# Minibinder variants against Activator of Hsp90 ATPase homologue 1/2-like C-terminal domain-containing protein

Target, from Bradyrhizobium: MRDASQTDRTHSAARLIRATQDAIYDAFIQPEKLVRWLPPDKASGEIRHFDPREGGRFEIVLTFALAPGKSSEHEDVVRGHFLRILPGKLIVQAVDFVSDRPEFAGTMTMTWALSAAADGTLVSLLAENVPVGISRADHELGMASTLENLARHVE

Starting binder: MMTTKELIEEIEKLIKFKNQSGPGKRIAVVLEGIKDILREALQNGEELPDDIVRKLEGVIEKLKQ

This is the structural model for those sequences.
């Protein structure tokens, strides 16, 4: 019988967005656009490095006004690389939080899937091997907020 | 290594299994999206790169747990 804790480390969100796959993909791979929608509500973002190709590296800083960060008091520093890219369809990233706290250790795999729907694009987000210090409820609320911000950006 | 058609079949089984719980239903929506990407590739006669196939096999195996 499978341990329920494995499901707790797999987080997901999805949203139908009334825009084309190409428009959504472009909003992801252009850092000046990405920084405008990726941060959840009450946060801001800074792109330190962003090379959106297979093997390309990225580093992004999210700054929170009210919530504690995973990297420091008010920041999350997220670093990694793109594992696979099928343009307009699939983006797979290896993601680390830069933190000395062991509950945020480990490499998370983030998958963005863009699939055609009758009136837009279904954007699906799957996070695997999520660090144990990140609660599913909080993280899935943040992912849904990010997808809502993406929708406002491209619709 | 699984073919695109075999991946689709395994994902369909997993969707049915995951739809039995609240958290599973959210994962099932994501799996529907992945399945649609695979169906488009199959319809177009496109082969997925081998490492994407292996990645998807790993996703399927992990979610069965």
């Amino acid at each position: 019988m499978r341990d329920a804790s494995q499901t707790d480390r797999t987080h997901s969100a999805a949203r139908l967005i009334r825009a084309t796959q190409d428009a959504i993909y472009d909003a992801f791979i252009q850092p000046e656009k990405l920084v405008r929608w990726l941060p959840p509500d009450k946060a801001s973002g800074e792109i330190r490095h962003f090379d959106p190709r297979e093997g390309g590296r990225f580093e992004i800083v999210l700054t929170f006004a009210l919530a504690p960060g995973k990297s420091s008091e008010h920041e999350d520093v997220v670093r990694g690389h793109f594992l696979r890219i099928l343009p307009g369809k699939l983006i797979v990233q290896a993601v680390d939080f830069v933190s000395d706290r062991p509950e945020f250790a480990g490499t998370m795999t983030m998958t963005w899937a863009l699939s055609a729907a009758a009136d837009g694009t279904l954007v699906s987000l799957l996070a695997e091997n999520v660090p144990v210090g990140i609660s599913r409820a909080d993280h899935e609320l943040g992912m849904a907020s990010t997808l809502e911000n993406l929708a406002r950006h491209v619709e | 290594m699984m073919t695109t058609k075999e991946l689709i079949e395994e994902i369909e089984k997993l969707i049915k299994f995951k739809n039995q719980s609240g958290p599973g239903k959210r994962i099932a929506v994501v799996l529907e999206g992945i399945k649609d990407i695979l169906r488009e590739a199959l319809q177009n006669g496109e082969e997925l790169p081998d490492d994407i196939v292996r990645k998807l096999e790993g996703v399927i195996e992990k979610l069965k747990q």

All structures and binding outcomes here are computed, and none has been tested by experiment.

## Helix 1 and the C-terminus

Is K18R harmful or helpful to the starting binder, the initial reference? Neither, according to the prediction. In helix 1, lysine and arginine alike only graze the target's T7. Elsewhere, binder K55 gains packing against target V92 and T111, and binder K62 forms a salt bridge with target E128, but with no evident benefit. K18 stays.

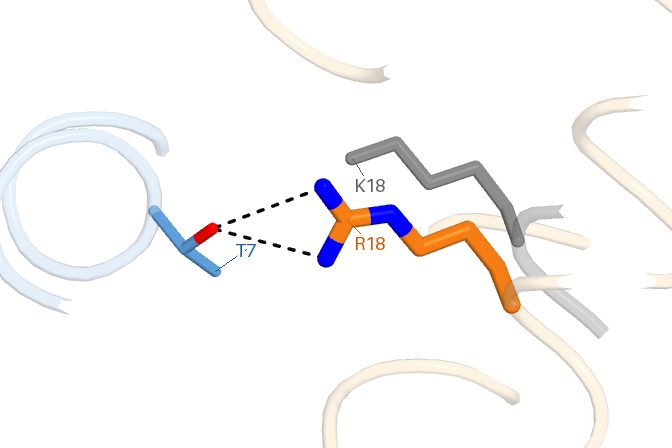
K18R near target T7, with the old side chain gray, the new one orange and the target blue. These views use one predicted model apiece and draw its polar contacts as dashes; the text follows the consensus of the predictions, so the two can differ.

Does the Q65R variant improve on the reference? No, its predicted binding is on par. The binder's terminal glutamine brushes target R2 and Q6. Arginine packs against R2 but also brings like charges together, and these effects may cancel. Q65 stays.

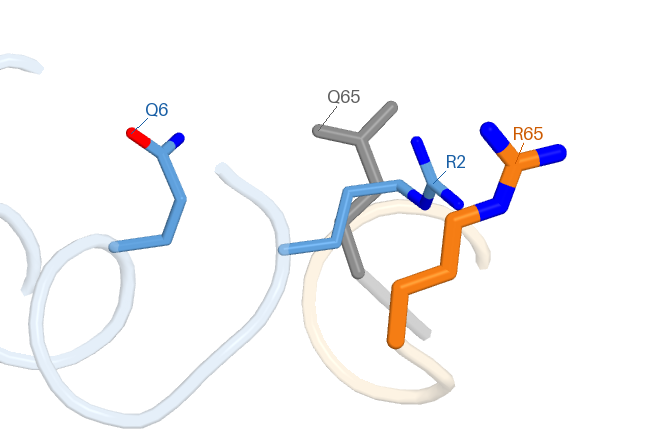
Q65R with target R2 and Q6.

## Helix 2 and the C-terminus

What does D36E do to affinity? It raises predicted affinity greatly. Aspartate in helix 2 hardly reaches target S115, whereas glutamate packs against it. The charge is the same, so the extra methylene probably helps by adding reach. Binder K55 also gains contact with target V92, although that happens with K18R too, to no advantage. The D36E variant becomes the reference.

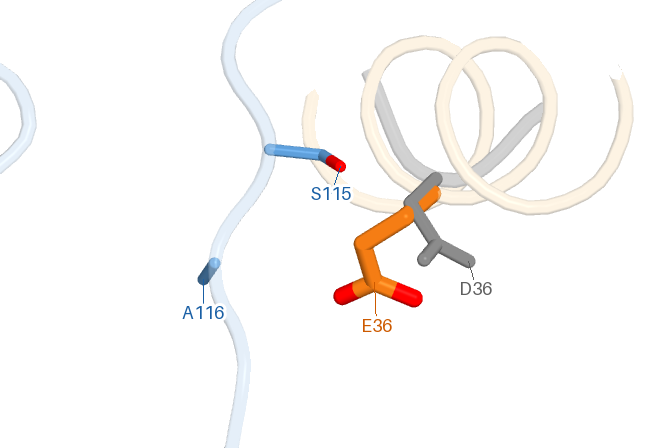
D36E with target S115 and A116.

Does Q65K hurt or help? Neither, in the model. Glutamine now skims target D3, while lysine finds no lasting partner. The hydrogen bond from binder K62 to target N129 also disappears, at no apparent cost. The reference stands.

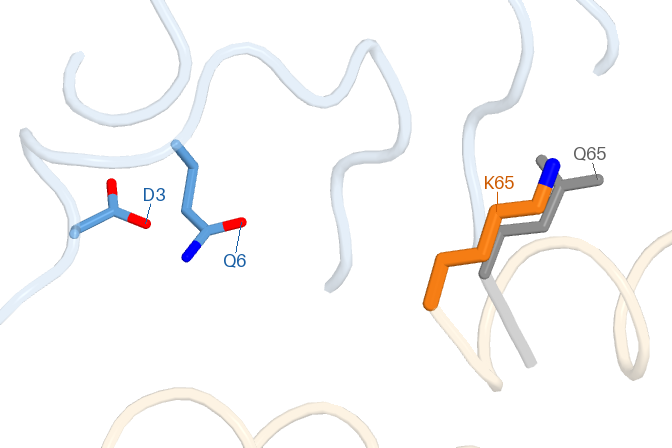
Q65K with target D3 and Q6.

Is Q65R an improvement now that the binder carries E36? No, predicted binding is again about the same. Arginine gives up the glancing contact with target D3 and settles on nothing else. This end of the binder seems to contribute little, and Q65 remains.

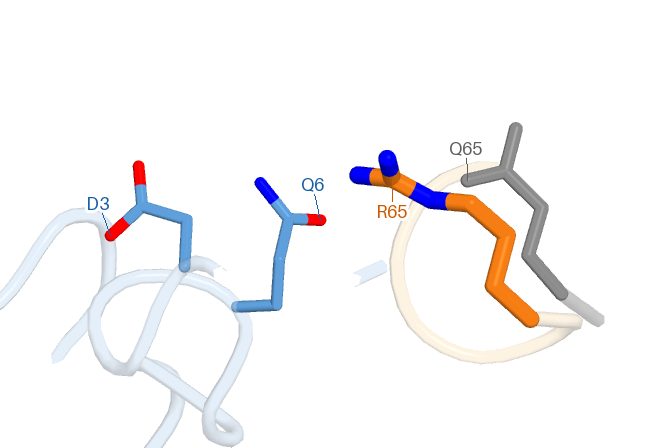
Q65R with target D3 and Q6.

## Along helices 2 and 3

How does L63D affect affinity? It lowers predicted affinity sharply. Leucine in helix 3 has only marginal contact with target T10, yet the aspartate variant cannot be placed reliably on the target. So faint a contact does not explain the loss. Leucine may support the binder's own helix packing, a role ill suited to a short, charged side chain. L63 stays.

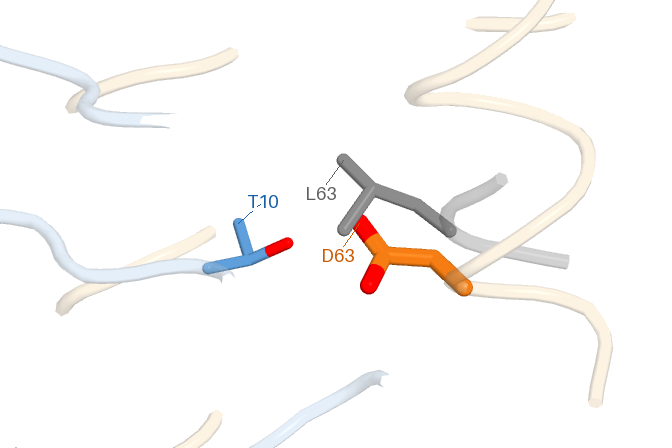
L63D with target T10.

Is V30L harmful or helpful? Very harmful, the prediction suggests. Valine in helix 2 rests against S124 on a target strand, and with leucine no dependable binding arrangement emerges. Both are hydrophobic, so the likely problem is fit: there may be too little room between helix and sheet for the longer side chain. V30 is retained.

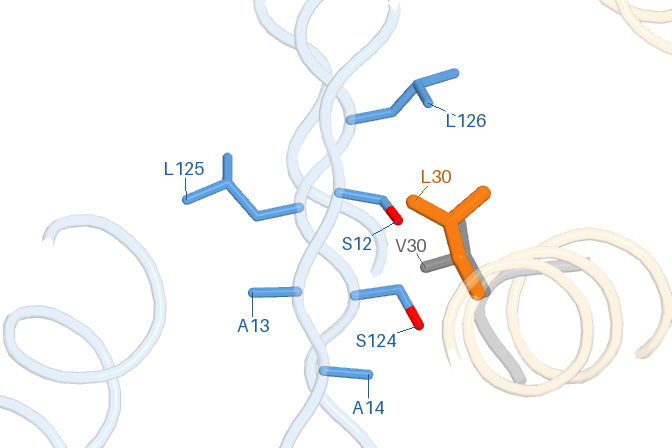
V30L facing target S12 to A14 and S124 to L126.

Does the R26V variant improve on the reference? No, it is a large step backward in predicted binding. The binder's arginine forms a salt bridge with E140 on a target helix. Valine has neither the charge nor the length for that pairing, which may be why the binder's placement becomes uncertain. R26 stays.

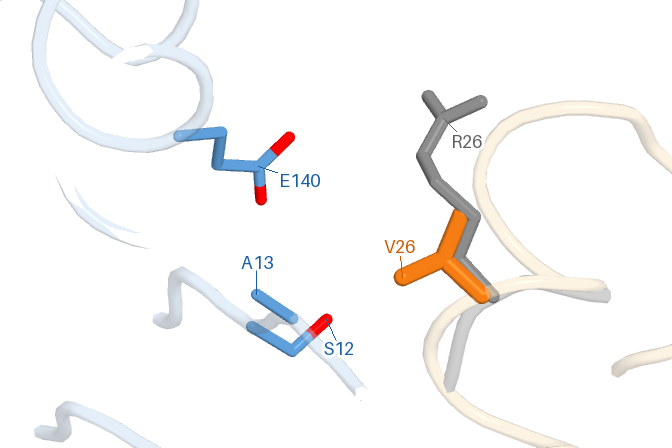
R26V with target S12, A13 and E140.

What happens to affinity with E40Y? It is predicted to fall steeply. Glutamate in helix 2 lies just within reach of target K89 and A116, and the tyrosine variant yields no trustworthy complex. These light contacts leave the cause unclear, though a bulky ring or the loss of negative charge near K89 could contribute. E40 is kept.

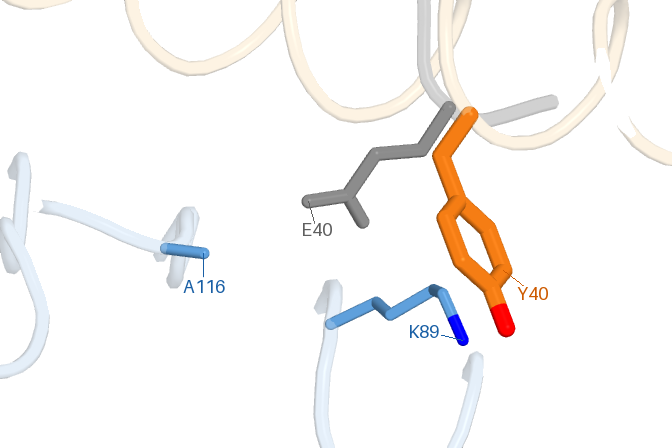
E40Y with target K89 and A116.

Does R26L hurt or help? It hurts predicted binding badly. Leucine is longer than valine but equally unable to form the salt bridge with target E140, and again the bound position is uncertain. Together, these substitutions suggest that hydrophobic bulk cannot replace arginine's charged tip. The reference keeps R26.

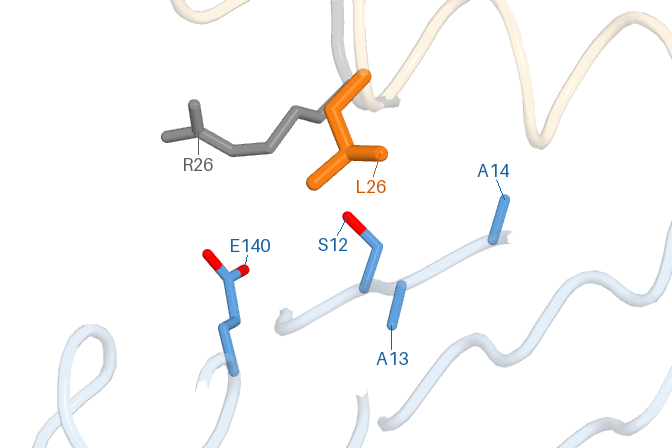
R26L with target S12, A13, A14 and E140.

Is the K62R variant an improvement? Yes, it is predicted to bind better. Lysine in helix 3 forms a salt bridge with target E128 and a hydrogen bond to target N129; arginine keeps only the bridge. Meanwhile, binder K55 gains packing against target R84, and binder P49 eases away from target L86. Arginine's broad guanidinium group may pair more favorably with E128, though the contacts alone do not establish this. K62R joins D36E in the reference.

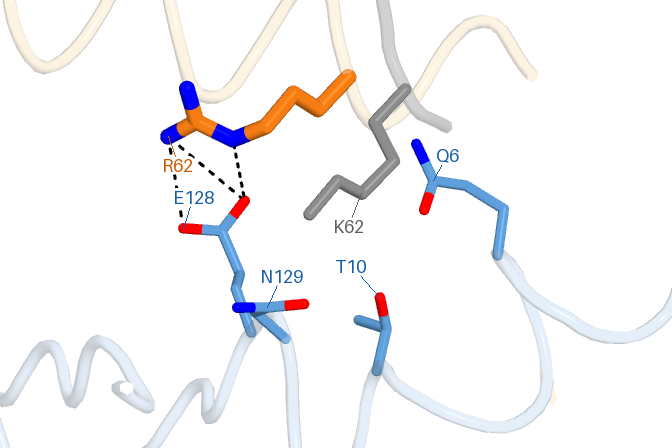
K62R with target Q6, T10, E128 and N129.

## Helix 3 and the loop before it

What does D51Y do to affinity? It lowers predicted affinity greatly. The binder's aspartate packs against target R84 and forms a salt bridge with it, despite lying near the like charge of target E54. Tyrosine removes that repulsion, packs against both residues and has a backbone hydrogen bond to R84, but loses the bridge. The charge pair appears to be worth more than the added contact, and D51 stays.

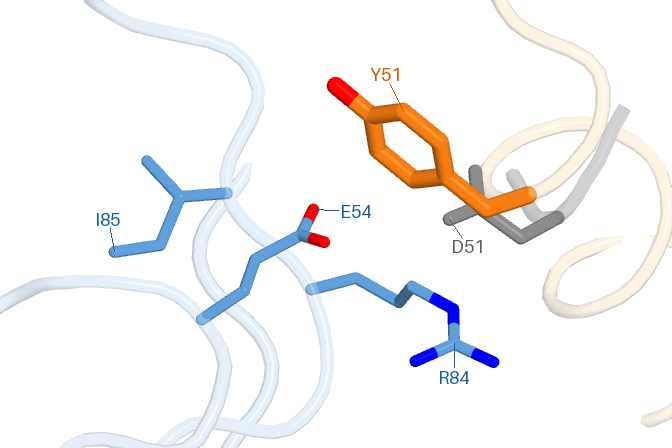
D51Y with target E54, R84 and I85.

Is P49W harmful or helpful? Strongly harmful, in the model. The loop proline grazes target L86, while tryptophan holds no stable contact with the target. Nearby, binder I52 trades its packing against target R84 and L90 for L86. Proline's rigidity may shape the loop so that the start of helix 3 sits well. P49 remains.

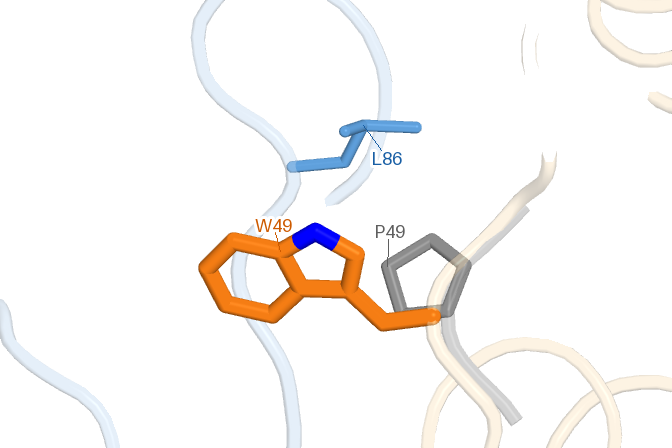
P49W with target L86.

Does the L63Y variant improve on the reference? No, its expected binding is far worse. Leucine brushes target T10 and L126, whereas tyrosine packs against target E128 and hydrogen-bonds to it, and the whole binder shifts. Binder R26 gains contacts with target D8, T10 and S12, but binder E36 and I37 lose their packing against target S115 and A113, respectively, and the salt bridge from binder E46 to target K89 breaks. Taken with L63D, this suggests that leucine helps keep the helices seated. L63 is retained.

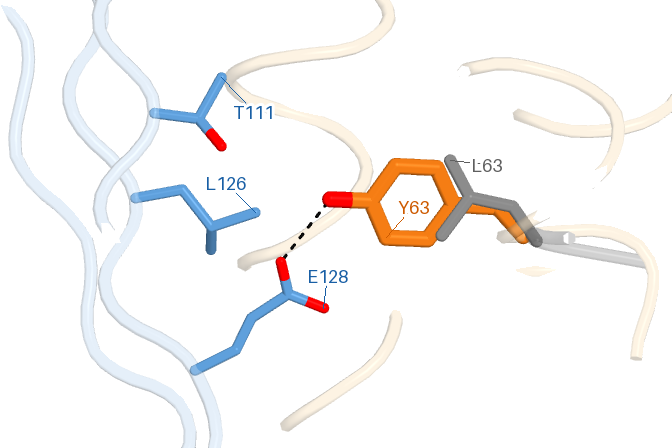
L63Y with target T111, L126 and E128, the old binder overlaid on the new pose.

How does L48W change affinity? Predicted affinity drops a long way. Leucine in the binder's loop scarcely meets target L86, and tryptophan packs against it. Binder V59 also gains contact with target E128, and binder R26 is no longer close to the like charge of target R136. These changes look favorable and do not explain the result; perhaps the large ring strains the loop. L48 stays.

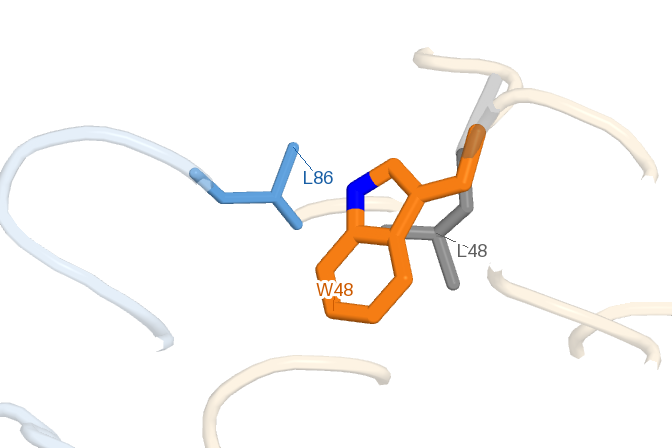
L48W with target L86.

Is K55Y harmful or helpful? Very helpful, by prediction. In the reference, this helix 3 lysine lies against target L83 and R84. Tyrosine keeps R84, exchanges L83 for target V92 and hydrogen-bonds to target T111, while binder P49 regains its packing against target L86. The ring probably suits the nonpolar surface of V92 and the stem of R84, holding its hydroxyl within reach of the threonine. K55Y is carried forward.

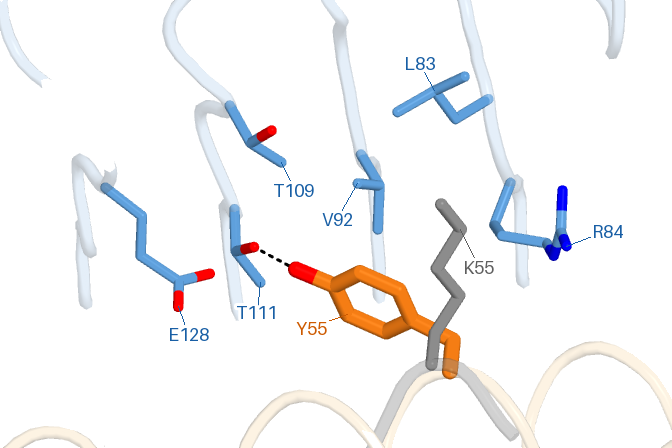
K55Y with target L83, R84, V92, T109, T111 and E128.

## The interface as a whole

The best variant combines D36E, K55Y and K62R and is predicted to bind far better than the starting binder, with a confidently modeled interface.

Its sequence: MMTTKELIEEIEKLIKFKNQSGPGKRIAVVLEGIKEILREALQNGEELPDDIVRYLEGVIERLKQ

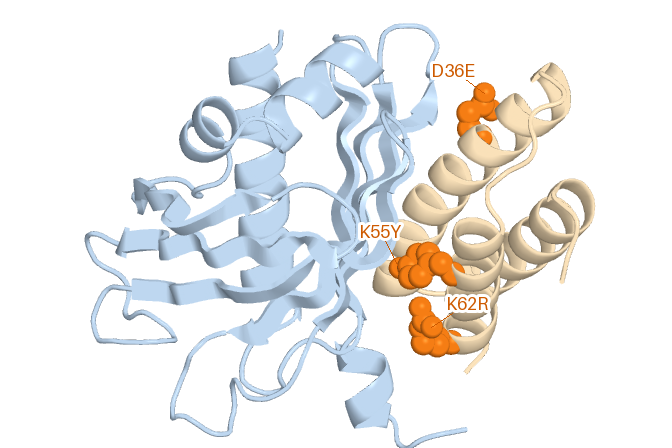
The final complex, with the target pale blue, the binder pale orange and side chains that differ from the start as orange spheres.

The predictions favor a binder that lays helices 2 and 3 across the target's strands, supported by salt bridges from binder R26, E46, D51 and R62 to target E140, K89, R84 and E128, respectively. On helix 2, they favor arginine at 26, a compact valine at 30 against target S124, and glutamate's reach at 36 toward target S115. On helix 3, they favor aspartate at 51, arginine over lysine at 62, and tyrosine at 55 for both packing and hydrogen bonding. Binder I37 and I52 add hydrophobic contact, although, like E46, they are not varied here.

The predictions disfavor hydrophobic or aromatic replacements for the charges at binder positions 26, 40 and 51, leucine at 30, tryptophan at 48 or 49, and aspartate or tyrosine in place of L63. The basic substitutions at 18 and 65 make little difference. Overall, the models favor matched charges and close fit, and extra bulk is best avoided where it costs a salt bridge or risks disturbing the binder's loop and helices.